Side-chain substitutions in a nanobody against a histidine-containing phosphotransfer protein

Our target is a histidine-containing phosphotransfer protein from the grass family, Poaceae: MDAANQLTALLNNMFATGLLDEQFQQLQMLQDPSAPDFVSEVVTLFCQDGERIIGELAKLLEKPTVDFDRVDAFVHQLKGSSASVGAQKVKNTCVQFREVCQLKSRDGCLKTLDLVRTEFYDLRGKFQTMLQLEKHIQGFK

Our starting binder is a nanobody of 115 residues: QLQLVESGGGLVQAGGSMRLSCAASRNTEELYVGWHRQAPGKQRELVAKIQGGSTGYADSVKGRFTISRDNTKNTVYLQMNSLKVEDTAVYYCAAFDKGKILMYWGQGTQVTVSS

Co-folded model of the target and the binder:
């Protein structure tokens, strides 16, 4: 009923709701005593990179003439990192984003950007809680 | 951007040995490289990993499997000894690039251990 139980419940919820998939478990398996902060480091980098990409997408889509090739490149990057950390919901929305980008639909891209932003910040908040719970566990050891 | 190709799988009798190779399209020294396996109907599991000078193994293979890297050939090996029927699976090479936040997978190689 302590931090360890709360961490387990949080992760179970993230998997059950599809926010994470089994690729996140593959990432966790890379952490051991020789790389004790591996998951926290990757999650932190992912959140920083995702925030940056979402900001760049917003800037590109505000321009009078949209450079859809650059939009696609940023979405492709976010899709790749999301797949690699097991962020299933964000990855799936990036697939949709690339589709509307290929149609050169500014309104479609703006709508999908709003969805990606919502899903990404939900994930980031849960990752931040995860990292805080992990710190509590390490602090009692 | 990184391609991984496994080779060396096949049929082997229980108690035997086999070496798998994972050929990478570029140097993997700074990557987290691992061997994973997936038996029919089971989830994919990590069996061995190498990063820098450190190696790690799943409990089910400790003492029987050895991971190693030859940086001159961009190749990571899995030496499998004292093979058991339960080692039967498709074996996948994987690499994780932390700087790019990207995981790369090979297509896999079948290992079948017969009794």
């Amino acid at each position: 009923m302590d931090a360890a139980n709360q961490l387990t419940a949080l992760l179970n919820n993230m998997f059950a709701t599809g926010l994470l998939d089994e690729q996140f478990q593959q990432l966790q398996m890379l952490q051991d005593p020789s790389a004790p902060d591996f998951v926290s480091e990757v999650v932190t980098l992912f959140c920083q990179d995702g925030e940056r990409i979402i900001g760049e997408l917003a800037k590109l889509l505000e321009k009078p003439t949209v450079d859809f090739d650059r939009v696609d490149a940023f979405v492709h990057q976010l899709k790749g990192s999301s797949a690699s950390v097991g962020a299933q919901k964000v990855k799936n929305t990036c697939v949709q984003f690339r589709e509307v980008c290929q149609l050169k639909s500014r309104d479609g891209c703006l709508k999908t950007l709003d969805l990606v932003r919502t899903e990404f910040y939900d994930l980031r908040g849960k990752f931040q809680t995860m990292l805080q719970l992990e710190k509590h566990i390490q602090g009692f050891k | 951007q990184l391609q991984l190709v496994e080779s060396g799988g096949g049929l082997v009798q229980a108690g035997g040995s086999m070496r798998l190779s994972c050929a990478a399209s570029r140097n993997t020294e700074e990557l987290y490289v691992g061997w994973h396996r997936q038996a029919p109907g089971k989830q994919r599991e990590l069996v061995a990993k190498i990063q820098g000078g450190s190696t790690g193994y799943a409990d089910s293979v400790k003492g029987r499997f050895t991971i190693s890297r030859d940086n001159t050939k961009n190749t990571v090996y899995l030496q499998m000894n004292s093979l058991k029927v339960e080692d039967t699976a498709v074996y996948y090479c994987a690499a994780f690039d932390k700087g790019k936040i990207l995981m790369y997978w090979g297509q896999g190689t079948q290992v079948t251990v017969s009794s």

All the structures and outcomes here are computed predictions, and none has been tested by experiment. Numbering runs sequentially along each chain and follows no antibody scheme.

Let's begin with the site, which is mostly helical. The target offers a hydrophobic surface made of L27, L30, F38, V42, L45 and F46, with polar and acidic residues nearby. The binder covers much of it with CDR3, through F96, K98, I101 and M103. Y32 in CDR1 rests on target F38, K49 in CDR2 pairs with target D32 in a loop, and the framework meets target Q26 and M29. Each variant makes one substitution in the best design so far and is compared with it.

1. Variant I101R is predicted to behave as a severely compromised binder. In CDR3, I101 lies against target L45, F46 and S81, and with arginine there the binder cannot be placed reliably. A long, charged side chain probably suits this largely nonpolar patch poorly, and I101 stays.

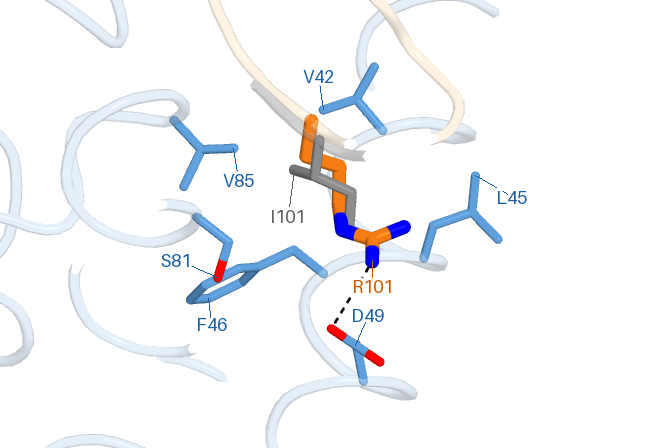
I101R, with the old side chain in gray, the new one in orange and target residues, including L45, F46 and S81, in blue. Throughout, dashed lines are the polar contacts of just the one model drawn; only those that persist from model to model count as bonds in the text.

2. Upon M103F, the complex is predicted to form more readily. This CDR3 methionine touches target Q23 and S84, with a backbone hydrogen bond to S84. Phenylalanine keeps all of that and also reaches target Q26, L27 and L30, so the ring seems to fill space that methionine leaves open. We carry F103 forward.

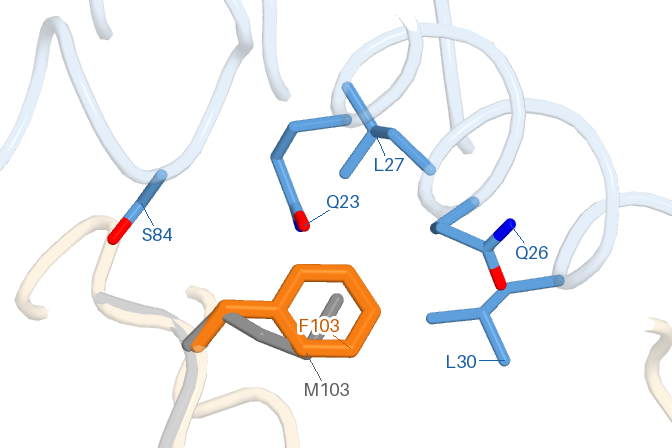
M103F beside target Q23, Q26, L27, L30 and S84.

3. F96Y on the binder sends predicted binding far down. F96, also in CDR3, sits among target L27, L30, F38 and V42, whereas the tyrosine variant finds no dependable binding position. The only addition is a hydroxyl, which plausibly lacks a hydrogen-bonding partner in these oily surroundings. We keep F96.

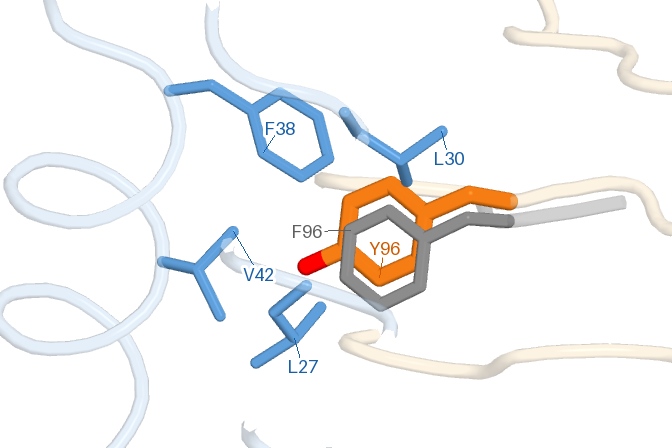
F96Y among target L27, L30, F38 and V42.

4. With Y32F in place, the target is expected to be engaged about as well as before. In the best design so far, this CDR1 tyrosine contacts target L30 and F38. Phenylalanine holds both and adds target A35, to no clear benefit. The hydroxyl appears to matter little, and Y32 stays.

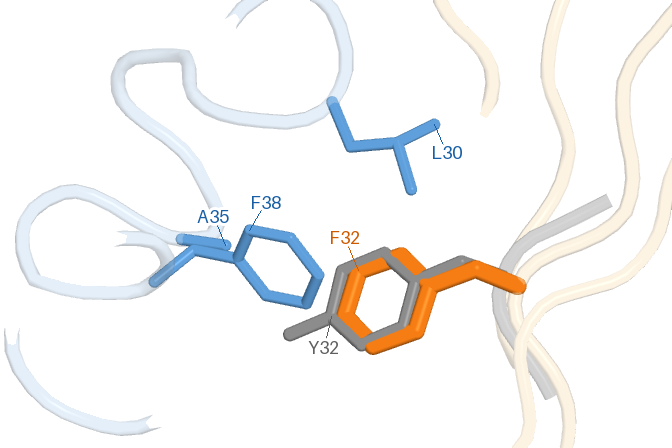
Y32F near target L30, A35 and F38.

5. Variant F103I is modelled as a far poorer binder. Where phenylalanine spans target Q23, Q26, L27, L30 and S84, isoleucine gives no trustworthy complex to inspect. Being hydrophobic is apparently not enough, perhaps because a short, branched side chain cannot reproduce the ring's fit. F103 remains.

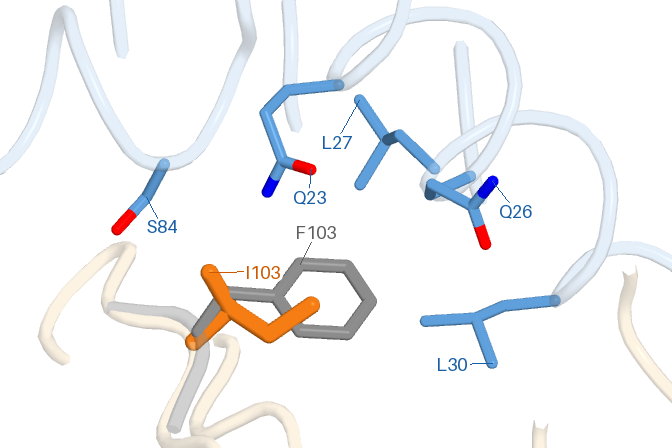
F103I with target Q23, Q26, L27, L30 and S84.

6. Upon F96W, the complex is expected to form much less readily. Tryptophan keeps target L27, F38 and V42 but trades L30 for S84. Elsewhere, binder K49 loses its packing against target D32, and binder F103 comes off target L27. That suggests an oversized ring disturbing the wider interface, and we stay with F96.

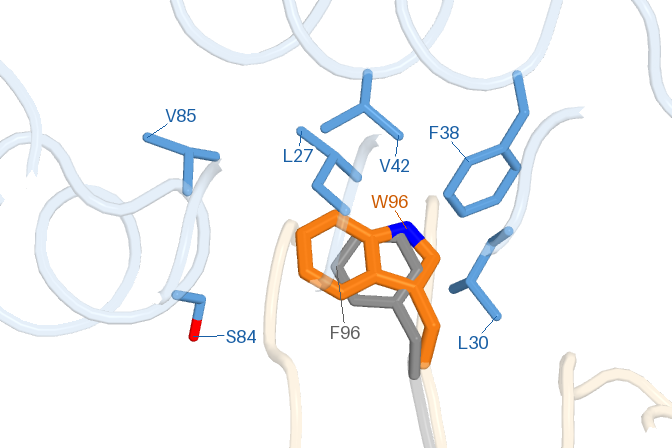
F96W amid target L27, L30, F38, V42 and S84.

7. K49W on the binder lowers predicted binding. This CDR2 lysine lies against target L30 and D32, hydrogen bonding to the backbone of the first and forming a salt bridge with the second. Tryptophan merely rests on target D32, which probably cannot make up for those polar interactions. K49 is retained.

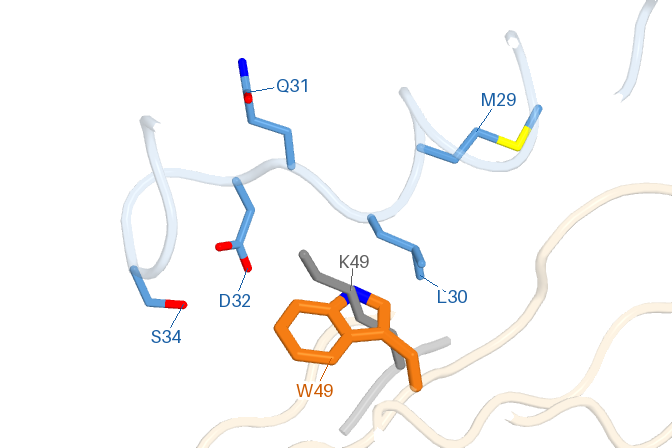
K49W next to target L30, Q31, D32 and S34.

8. With F103R in place, predicted engagement is far worse than for the best design so far. No reliable arrangement of the two proteins emerges, so we can reason only from the old contacts. Arginine would bring a charge to where the ring covers target L27 and L30, a likely mismatch. We keep F103.

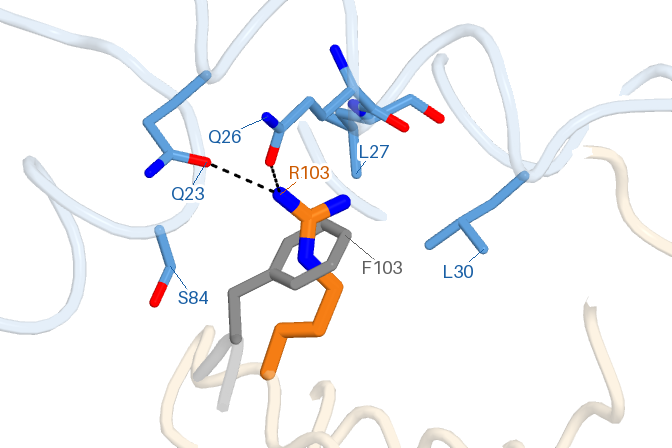
F103R alongside target Q23, Q26, L27, L30 and S84.

9. Variant F96L is computed to be a much weaker binder. Leucine still meets target L30 and F38 but no longer reaches L27 or V42. The chemistry remains nonpolar, so incomplete filling of the pocket is the likely cost. F96 stays.

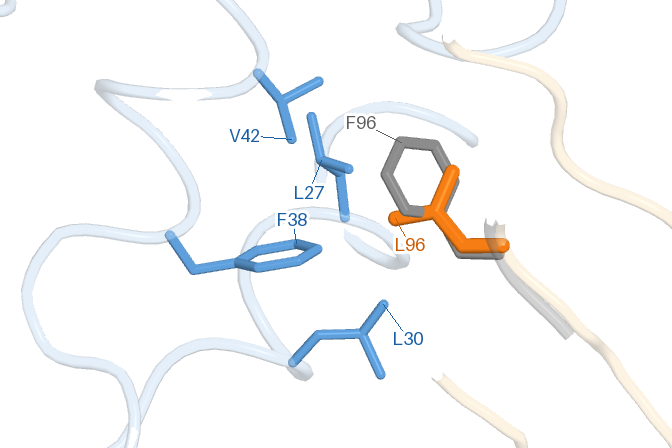
F96L with target L27, L30, F38 and V42.

10. Upon I101Q, the modelled complex forms far less readily. Glutamine keeps target L45 and F46, exchanges S81 for V42, and even hydrogen bonds to target D49, while binder K49 loses its packing against target D32. Notice that a new hydrogen bond need not help: here it may not repay the cost of taking an amide out of water. I101 remains.

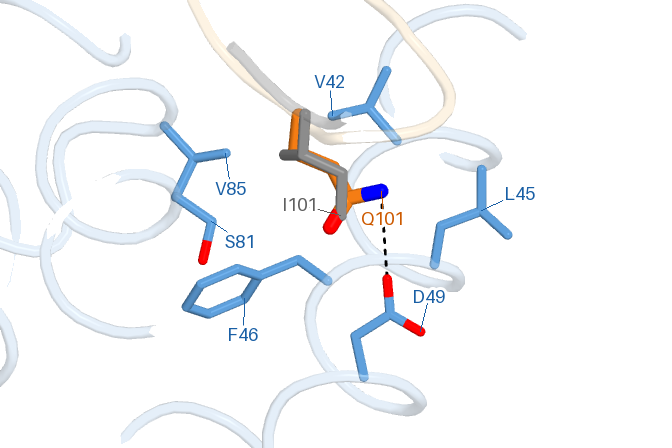
I101Q near target V42, L45, F46, D49 and S81.

11. S54G on the binder leaves predicted binding essentially flat. This CDR2 serine only grazes target S34, and glycine makes no lasting contact. There seems to be little at stake at this edge of the interface, and S54 stays.

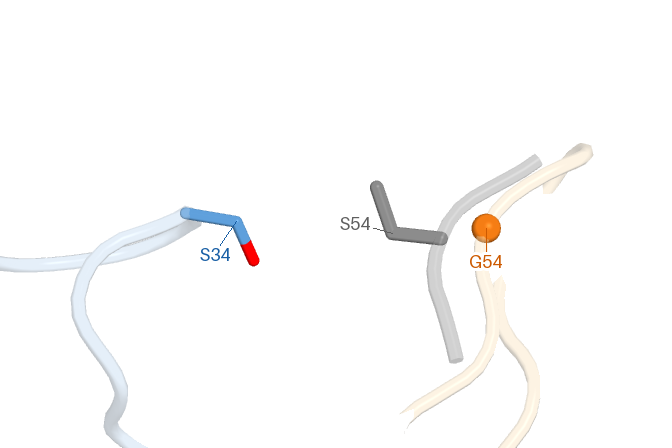
S54G beside target S34.

12. With I101H in place, the target is predicted to be engaged far less well. Histidine preserves the contacts with target L45, F46 and S81 and adds target D49, so the contacts alone don't explain the drop. A polar, flat ring may be a poor substitute for an aliphatic side chain here. We keep I101.

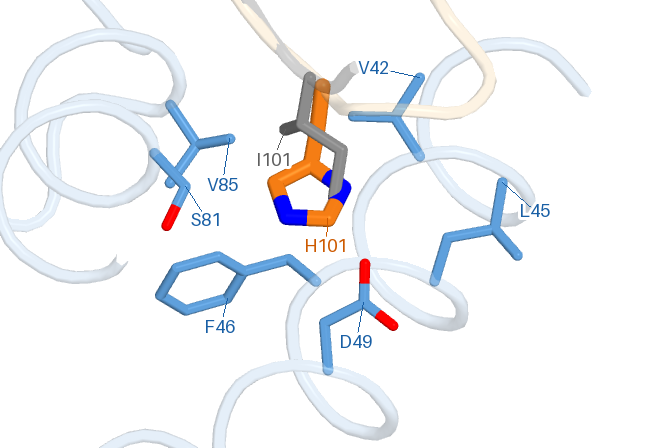
I101H among target L45, F46, D49 and S81.

13. Variant F103N is expected to behave as a compromised binder. Asparagine still touches target S84 and keeps the backbone hydrogen bond, but gives up target Q23, Q26, L27 and L30. Binder Y32 picks up target A35 and binder F96 picks up target S84, apparently too little to replace the ring's packing. F103 is retained.

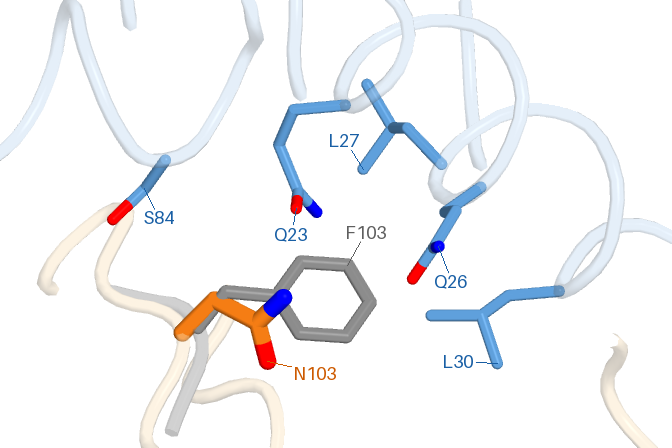
F103N near target Q23, Q26, L27, L30 and S84.

14. Upon G56S, the complex is computed to form more readily. Glycine at this CDR2 position has no persistent contact, whereas serine hydrogen bonds to target D32. Binder K49 packs less closely against that aspartate but keeps its salt bridge. An extra partner for the carboxylate plausibly explains the gain, and we carry S56 forward with F103.

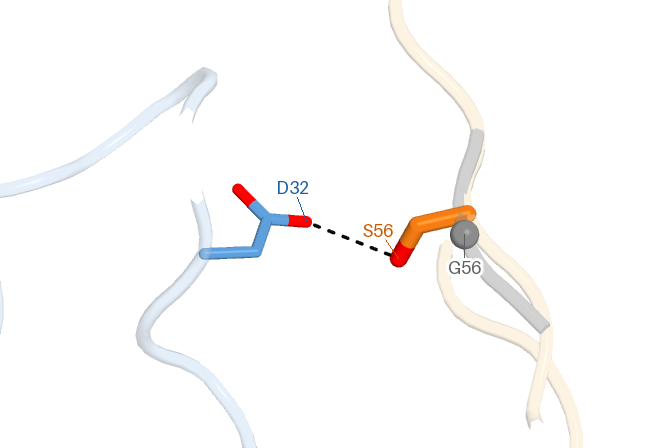
G56S next to target D32.

15. F96V on the binder takes predicted binding sharply down. Like leucine, valine holds target L30 and F38 and loses L27 and V42. Binder K98 also shifts its packing from target E41 and L45 to F38 and V42. Again the pocket looks underfilled, and F96 stays.

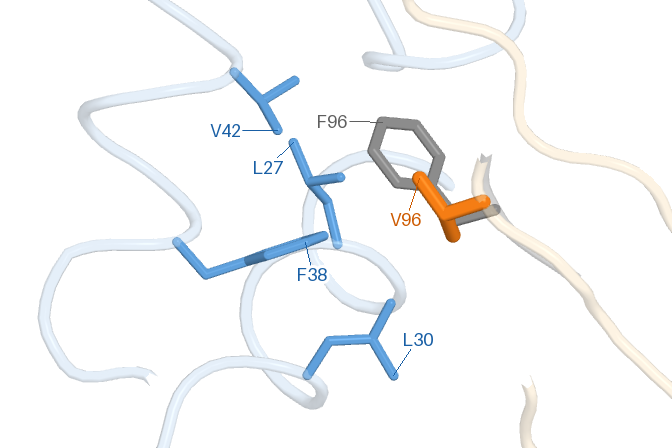
F96V amid target L27, L30, F38 and V42.

16. With K49V in place, modelled engagement is worse than for the best design so far. Valine only brushes target L30, losing both the hydrogen bond to its backbone and the salt bridge with target D32. Taken with the tryptophan result, this suggests that lysine's charged tip is what counts. We keep K49.

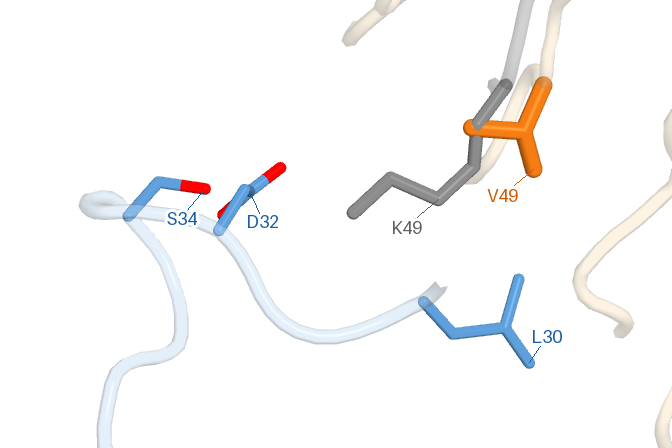
K49V alongside target L30, D32 and S34.

17. Variant Y32I is predicted to behave as an improved binder. In the best design so far, Y32 now contacts only target F38. Isoleucine meets both F38 and L30 on the target, while binder K49 gives up its packing on that leucine. A branched aliphatic side chain may fit this hydrophobic rim more snugly, and we carry I32 forward.

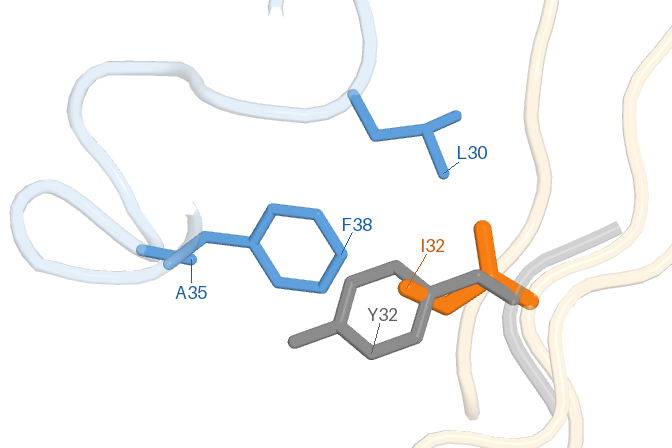
Y32I with target L30, A35 and F38.

18. Upon I32F, the complex is predicted to form less readily. Phenylalanine keeps target F38 but loses target L30, against which binder K49 settles again. Since phenylalanine and tyrosine fare alike in variant 4, isoleucine's advantage probably comes from its shape more than from the absence of a hydroxyl. I32 stays.

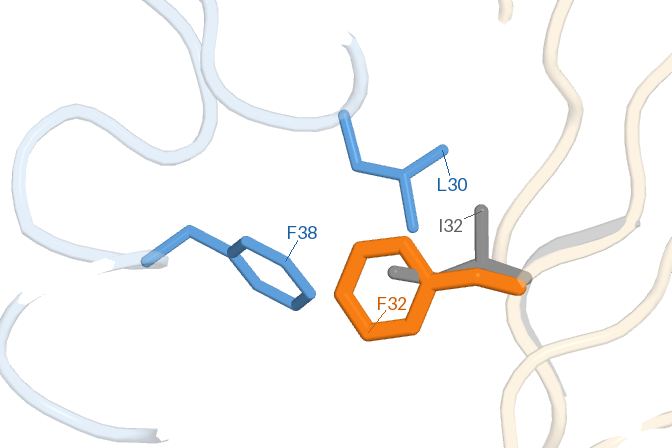
I32F beside target L30 and F38.

That brings us to the best design overall, variant 17, which combines Y32I, G56S and M103F and is predicted to bind far better than the start: QLQLVESGGGLVQAGGSMRLSCAASRNTEELIVGWHRQAPGKQRELVAKIQGGSTSYADSVKGRFTISRDNTKNTVYLQMNSLKVEDTAVYYCAAFDKGKILFYWGQGTQVTVSS

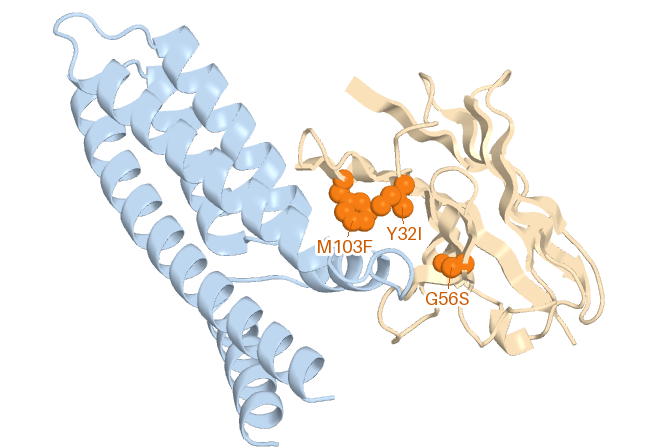
The whole final complex, with the target in pale blue, the binder in pale orange and the side chains changed by Y32I, G56S and M103F as orange spheres.

So what does this target want from a binder? The final interface is modelled with confidence, and the predictions favor, above all, a closely fitted hydrophobic CDR3. That means phenylalanine at binder position 96 for target L27, L30, F38 and V42, isoleucine at 101 for target L45, F46 and S81, and phenylalanine at 103 for target Q23, Q26, L27, L30 and S84.

Around that core, they favor isoleucine over phenylalanine or tyrosine at binder position 32, and lysine at 49 for target D32 and the L30 backbone. They also prefer serine to glycine at binder position 56, although its hydrogen bond to target D32 is not evident in the final complex. Binder K98 pairs with target E41, binder L102 rests on target G80, and framework residues H36, Q43, R44, L46 and W105 meet target Q23, Q25, Q26 and M29, though no variant tests these.

The predictions argue against polar or charged replacements in the hydrophobic core, even ones that gain a hydrogen bond, and against trading binder K49 for a nonpolar side chain. They also ask for the proper size and shape: avoid going larger or smaller than phenylalanine at binder position 96, and keep the aromatic ring at 103.